# Designing a nanobody against a PPOX class F420-dependent oxidoreductase

This site on a gammaproteobacterial PPOX class F420-dependent oxidoreductase posed a mixed chemical problem. A binder had to cover a greasy helix while satisfying the exposed backbone and positive charges beside it.

Target: MANSLKDQRYLSLATQKRDATWVWTPIWFADAENGEFVAFSAGRAGKVKRIRNFSNVQVMACTVSGKALGEAHQGRARLIHDPTECDAAYQALKHKYGWQMRLLDFFSGLAGNIKRRQVIGFRIGEQL

Starting nanobody: QVQLVESGGGLVQAGGSLRLSCTASGYTFSGLILAWYRQAPGKERELVAAIDGDGSTKYADSVKGRFTISRDNTKNTVSLQMDSLKPEDTAVYYCNALLYLGDPGMARDFWGQGTQVTVSS

All structures and binding outcomes were computed, none measured. Numbering is sequential along each chain rather than by an antibody scheme, and residues are the binder's unless marked as the target's. Each step mutated the incumbent, the best design so far.

Step 1. L98V+G105R+A107Y changed three CDR3 residues that touched target Trp28, the last two through backbone hydrogen bonds. For predicted binding, this was very harmful. No reliable pose emerged; the larger side chains may have crowded the loop.

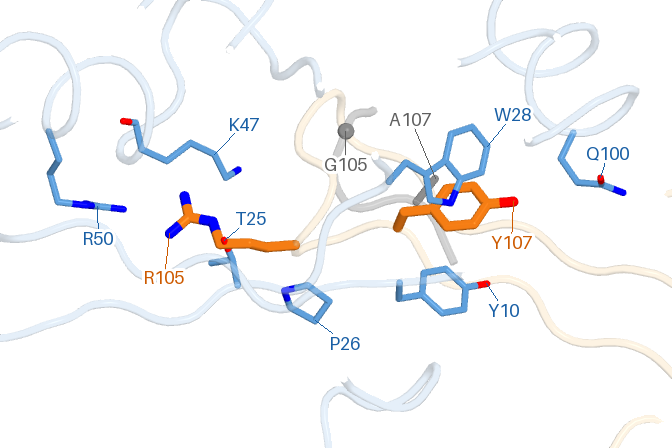
G105R+A107Y overlaid on the earlier pose near target Trp28 and Lys47, with old side chains gray, new ones orange and target residues blue. Only one of the repeated predictions is pictured each time, with dashes for its possible hydrogen bonds; a bond that most other predictions lack is treated as absent in the text.

Step 2. S56N+K58L+R108Y replaced CDR2's Ser56 and Lys58, on target Phe107 and Phe106 respectively, and CDR3's Arg108, on target Tyr10, Pro26 and Val64. Versus the incumbent, it was predicted to bind about equally well, and was not kept. Those packing contacts survived. Asn56 added target Leu110 while Tyr108 lost a hydrogen bond to target Val64's backbone, perhaps an even trade.

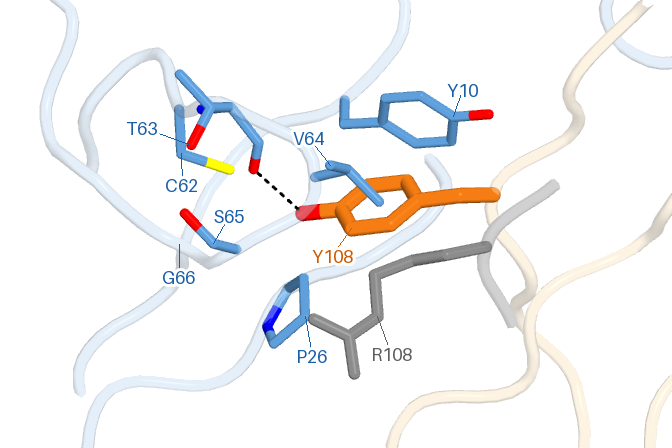
R108Y beside target Tyr10, Pro26 and Val64.

Step 3. D103E+A107G+R108Y altered Ala107, Arg108 and CDR3's Asp103, which hydrogen-bonded to target Ser41 and Ala42 and formed a salt bridge with target Lys47. The takeaway: predicted binding deteriorated. Gly107 kept its backbone bond and Tyr108 its packing, but Glu103 only grazed the target. The longer acid may have fitted this loop arrangement poorly.

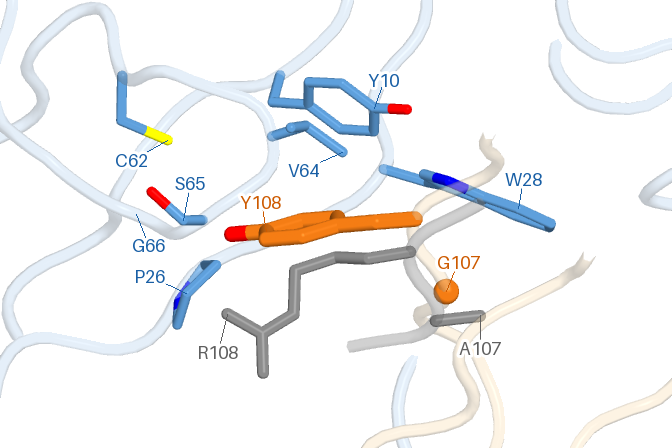
A107G+R108Y near target Tyr10, Trp28 and Val64.

Step 4. D103F+D109S removed two CDR3 carboxylates, paired with target Lys47 and Arg9 respectively. The modelled hold on the target became much looser. The binder could not be placed confidently, plausibly because both salt bridges were gone.

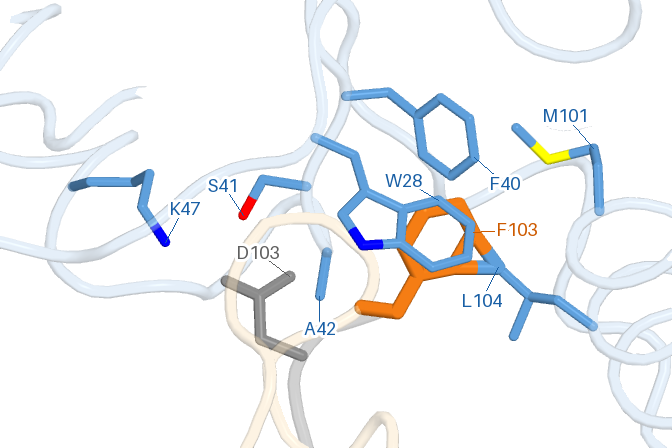
D103F near target Ser41, Ala42 and Lys47.

Step 5. K58L+G105P+R108Y repeated two mutations from step 2 and replaced Gly105, whose backbone bonded to target Trp28. The variant was predicted to bind worse. Pro105 made no stable contact, while Leu58 and Tyr108 still touched the target. Proline's rigidity and missing amide hydrogen were likely causes.

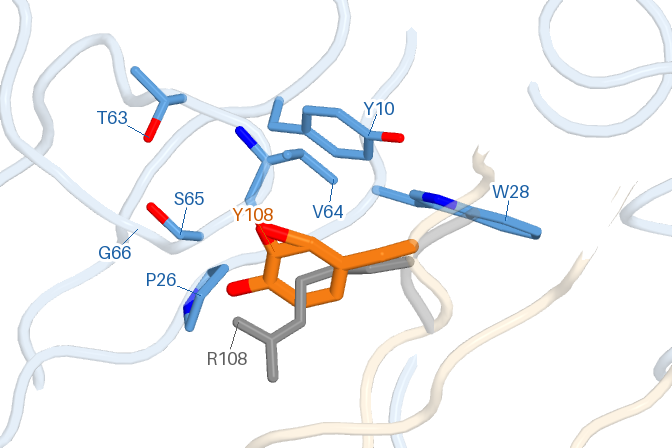
R108Y near target Val64 and Ser65.

Step 6. A50F+K58Y+G105F put aromatic rings at Lys58, Gly105 and CDR2's Ala50, which rested against target Leu103 and Phe107. For computed binding, this was severely harmful. No dependable pose resulted, and the two small positions may have lacked room for rings.

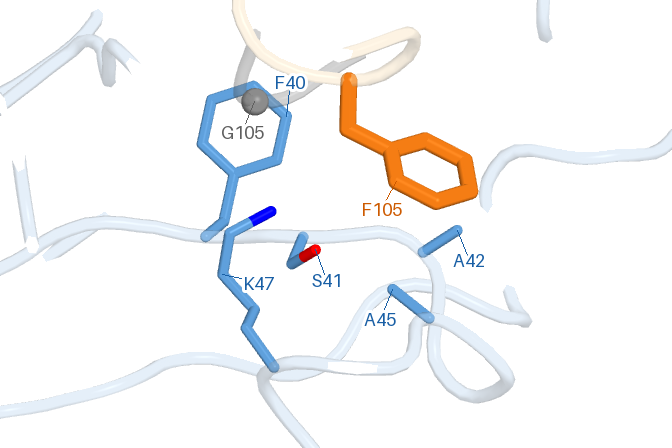
G105F overlaid on the earlier pose near target Phe40, Ser41 and Lys47.

Step 7. I33P+S56L+K58R changed CDR1's Ile33, on target Leu104 and Phe107, and two CDR2 contacts with the same helix. Versus the incumbent, it was predicted to bind far worse. The pose was uncertain, but proline could have distorted the helix-binding face.

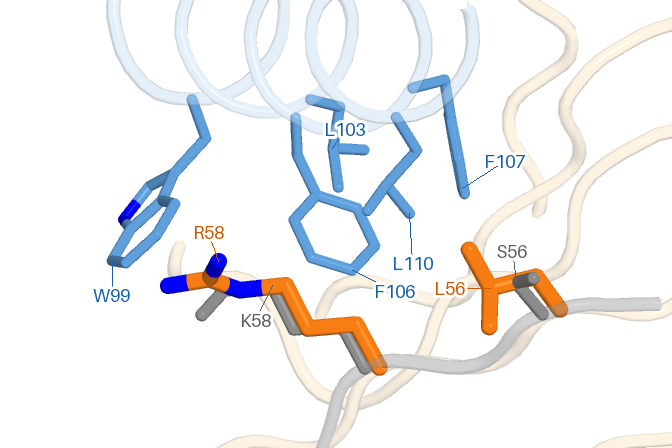
S56L+K58R beside target Phe106, Phe107 and Leu110.

Step 8. A50M+G105W+A107I enlarged Ala50, against the target helix, and Gly105 and Ala107, both bonded to target Trp28. The takeaway: modelled binding deteriorated sharply. Without a trustworthy pose, crowding was again only a plausible explanation.

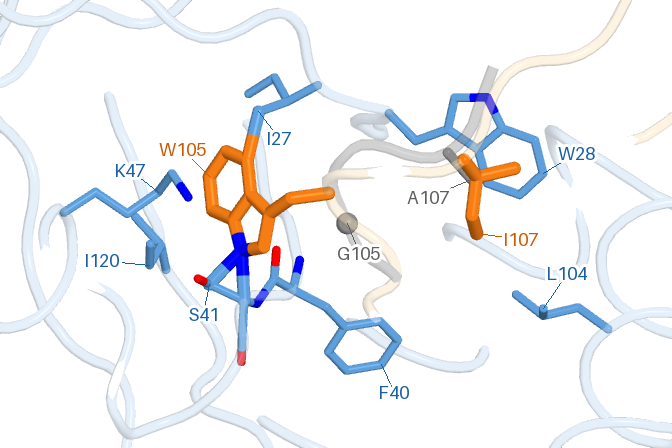
G105W+A107I near target Trp28, Phe40 and Leu104.

Step 9. S56W+M106I+F110M replaced Ser56 and CDR3's Met106 and Phe110, which touched target Phe107, Thr25 and Val64 respectively. The predicted hold became looser. Trp56 also reached target Leu110, but Ile106 merely brushed the target and Met110 had no lasting contact. The CDR3 losses apparently outweighed the gain.

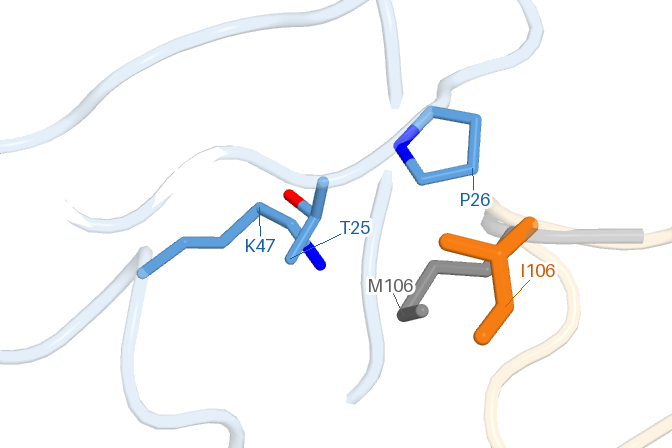
M106I near target Thr25, Pro26 and Lys47.

Step 10. R108K+D109E preserved the charges of Arg108, hydrogen-bonded to target Val64, and Asp109, bonded to target Arg9 and Tyr10. The variant was expected to bind far worse. It had no reliable pose, suggesting that side-chain geometry mattered as well as charge.

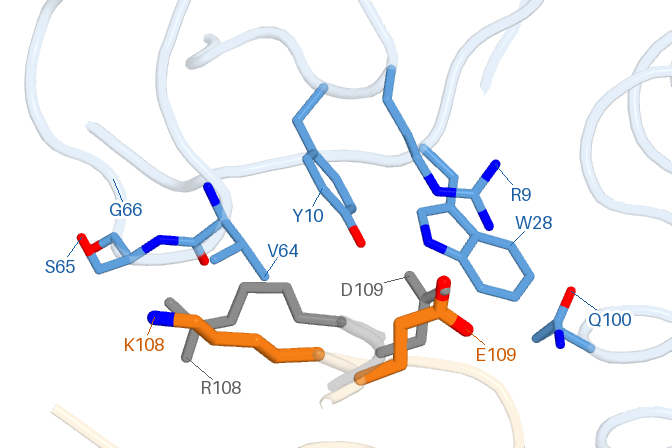
R108K+D109E overlaid on the earlier pose near target Arg9, Tyr10 and Val64.

Step 11. L98I+G105A reshaped Leu98, on target Trp28 and Leu104, and added a methyl to backbone-bonded Gly105. For predicted binding, this was harmful. The pose was too uncertain for contacts to explain why.

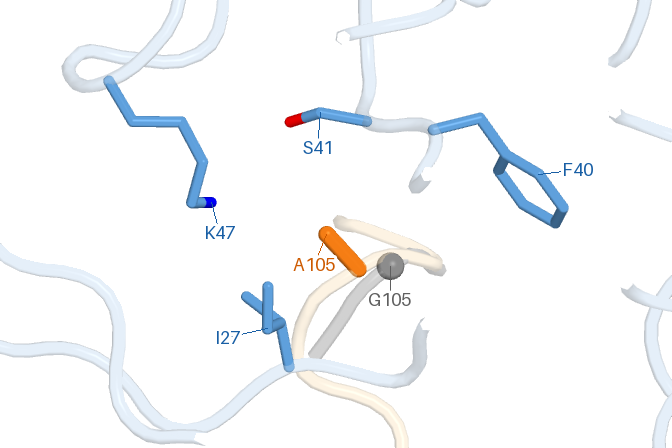
G105A near target Ile27, Phe40 and Ser41.

Step 12. G102Y+P104N+R108Y changed Arg108 and two other CDR3 residues: Gly102 grazed target Ala42, and Pro104 lay against target Phe40, Ala42, Leu104 and Arg117. Versus the incumbent, it was predicted to bind better, and took its place. Tyr102 reached target Asn113, Asn104 made only light contacts, and Asp103 gained a backbone-to-backbone bond with target Ala42. Removing proline may have let the loop resettle, although no mutation was isolated.

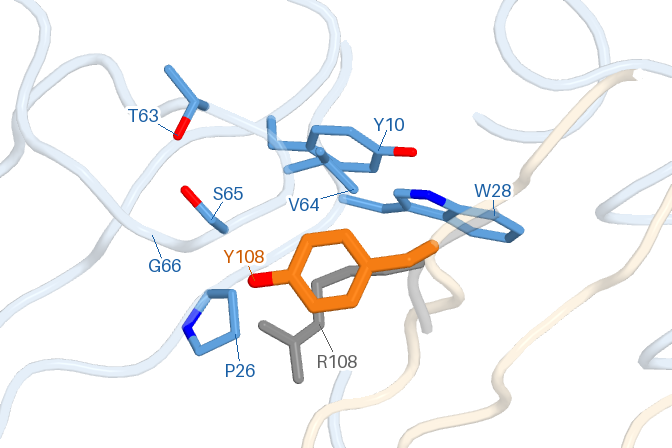
R108Y among target Tyr10, Pro26 and Val64.

Step 13. Y100I+A107V+D109L replaced CDR3's Tyr100, on target Leu104, along with Ala107, on target Trp28 and Leu104, and Asp109, bonded to target Arg9 and Tyr10. The takeaway: computed binding deteriorated greatly. No convincing pose remained, possibly because leucine could not reproduce the carboxylate's polar bonds.

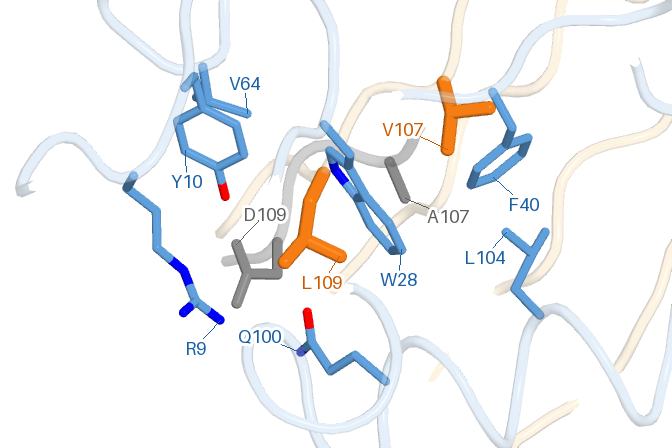
A107V+D109L near target Arg9, Tyr10 and Trp28.

Step 14. D103E+G105Q changed Asp103, now bonded through its backbone to target Ser41 and Ala42, and Gly105, now only skimming the target. The predicted hold became tighter, making this the incumbent. Glu103 kept both bonds, while Gln105 lay against target Phe40, Ser41, Ala42 and Arg117 and hydrogen-bonded to that arginine. The loop from step 12 had probably made room at position 105 and reduced the importance of side-chain length at 103.

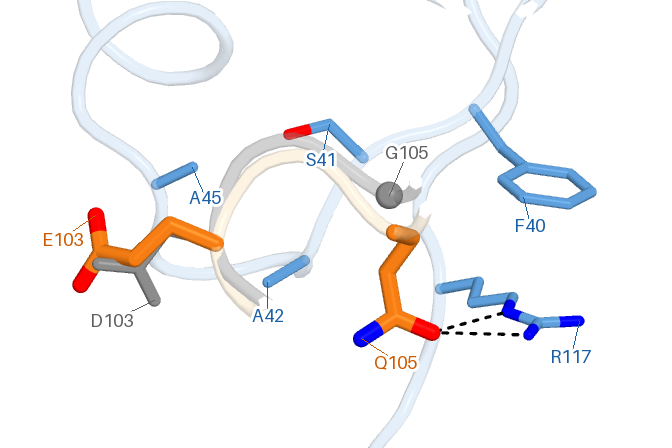
D103E+G105Q beside target Phe40, Ser41, Ala42 and Arg117.

Step 15. D52G+L101Y+D109F replaced CDR2's Asp52, on target Phe107, CDR3's Leu101, grazing target Pro26, and Asp109, paired with target Arg9. The variant was predicted to bind much worse. Gly52 and Tyr101 made little or no contact. Phe109 leaned on target Trp28 and Gln100, which probably could not compensate for the lost salt bridge and hydrogen bonds.

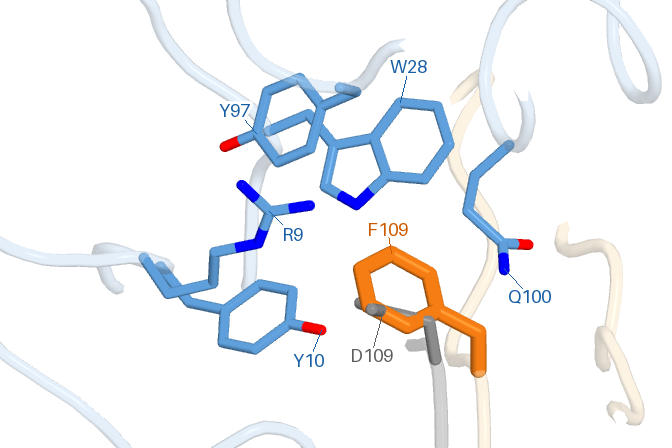
D109F among target Arg9, Tyr10, Trp28 and Gln100.

Step 16. A50V+N104Y+F110G changed Ala50 on the target helix, Asn104, now hydrogen-bonded to target Lys47, and Phe110 on target Val64. For modelled binding, this was very harmful. With no credible pose, crowding and lost contacts were both possible causes.

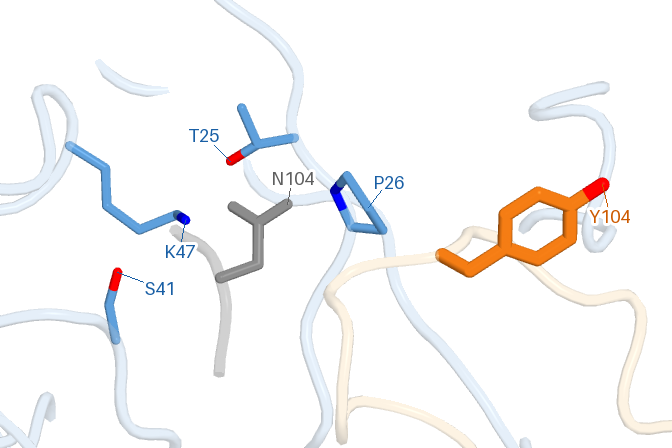
N104Y overlaid on the earlier pose near target Pro26 and Lys47.

Step 17. K58L+A107G+Y108L replaced Lys58, on target Trp99 and Phe106; Ala107, on target Trp28 and Leu104; and Tyr108, on target Tyr10, Pro26 and Val64. Versus the incumbent, it was predicted to bind better, and was carried forward. Leu58 retained target Phe106, Gly107 its backbone bond, and Leu108 target Tyr10 and Val64. Asn104 gained a hydrogen bond to target Pro26's backbone, so the smaller CDR3 side chains may have helped the loop settle.

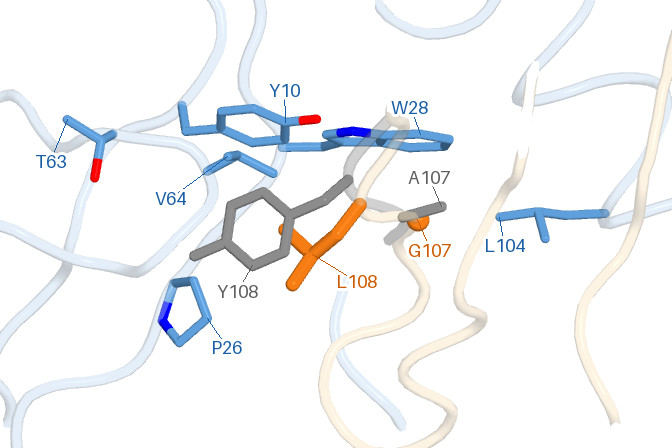
A107G+Y108L near target Tyr10, Trp28 and Val64.

Step 18. S56N+L98F+L108Y changed Ser56 on target Phe107, Leu98 on target Gln100 and Leu104, and Leu108 on target Tyr10 and Val64. The takeaway: predicted binding deteriorated steeply. Phe98 exchanged target Leu104 for target Trp28, and Asn104 lost its bond to target Pro26. Since Asn56 and Tyr108 had been tolerated earlier, Phe98's bulk was the likeliest cause, though untested alone.

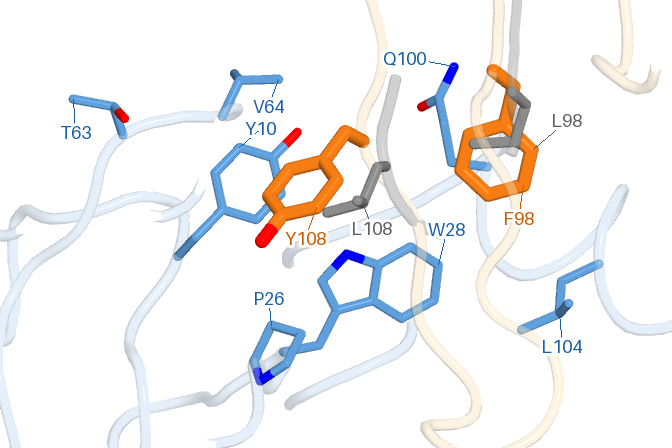
L98F+L108Y near target Pro26, Trp28, Gln100 and Leu104.

The best design came from step 17 and was predicted to bind far better than the start. It carried K58L+G102Y+D103E+P104N+G105Q+A107G+R108L, and its interface was modelled with confidence.

Final nanobody: QVQLVESGGGLVQAGGSLRLSCTASGYTFSGLILAWYRQAPGKERELVAAIDGDGSTLYADSVKGRFTISRDNTKNTVSLQMDSLKPEDTAVYYCNALLYLYENQMGLDFWGQGTQVTVSS

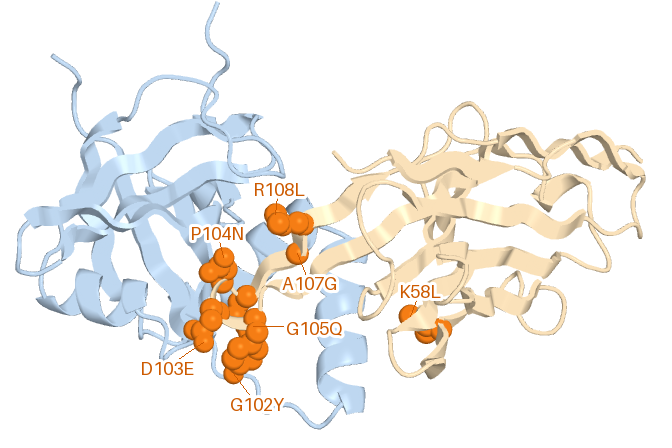
The final complex, with the target pale blue, the binder pale orange and side chains that differ from the start as orange spheres.

The predictions favored covering the target helix with Ile33, Leu58, Leu98, Tyr100, framework Tyr37 and Leu47, and a small Ala50, with Asp52 and Ser56 against target Phe107. In CDR3 they favored tyrosine at 102, backbone bonds from 103 and a small 107, and amides at 104 and 105 for target Lys47 and Arg117. Hydrophobic Met106, Leu108 and Phe110 covered the patch around target Tyr10 and Val64, while Asp109 paired with target Arg9 and Tyr10.

The predictions disfavored every combination that replaced Asp109, Leu98 or Phe110, enlarged Ala50 or Ala107, or introduced proline, although none of these mutations was tried alone. A side chain at 105 appeared in a favored design only after Pro104 was gone, so the choices in this loop seemed to depend on their neighbors.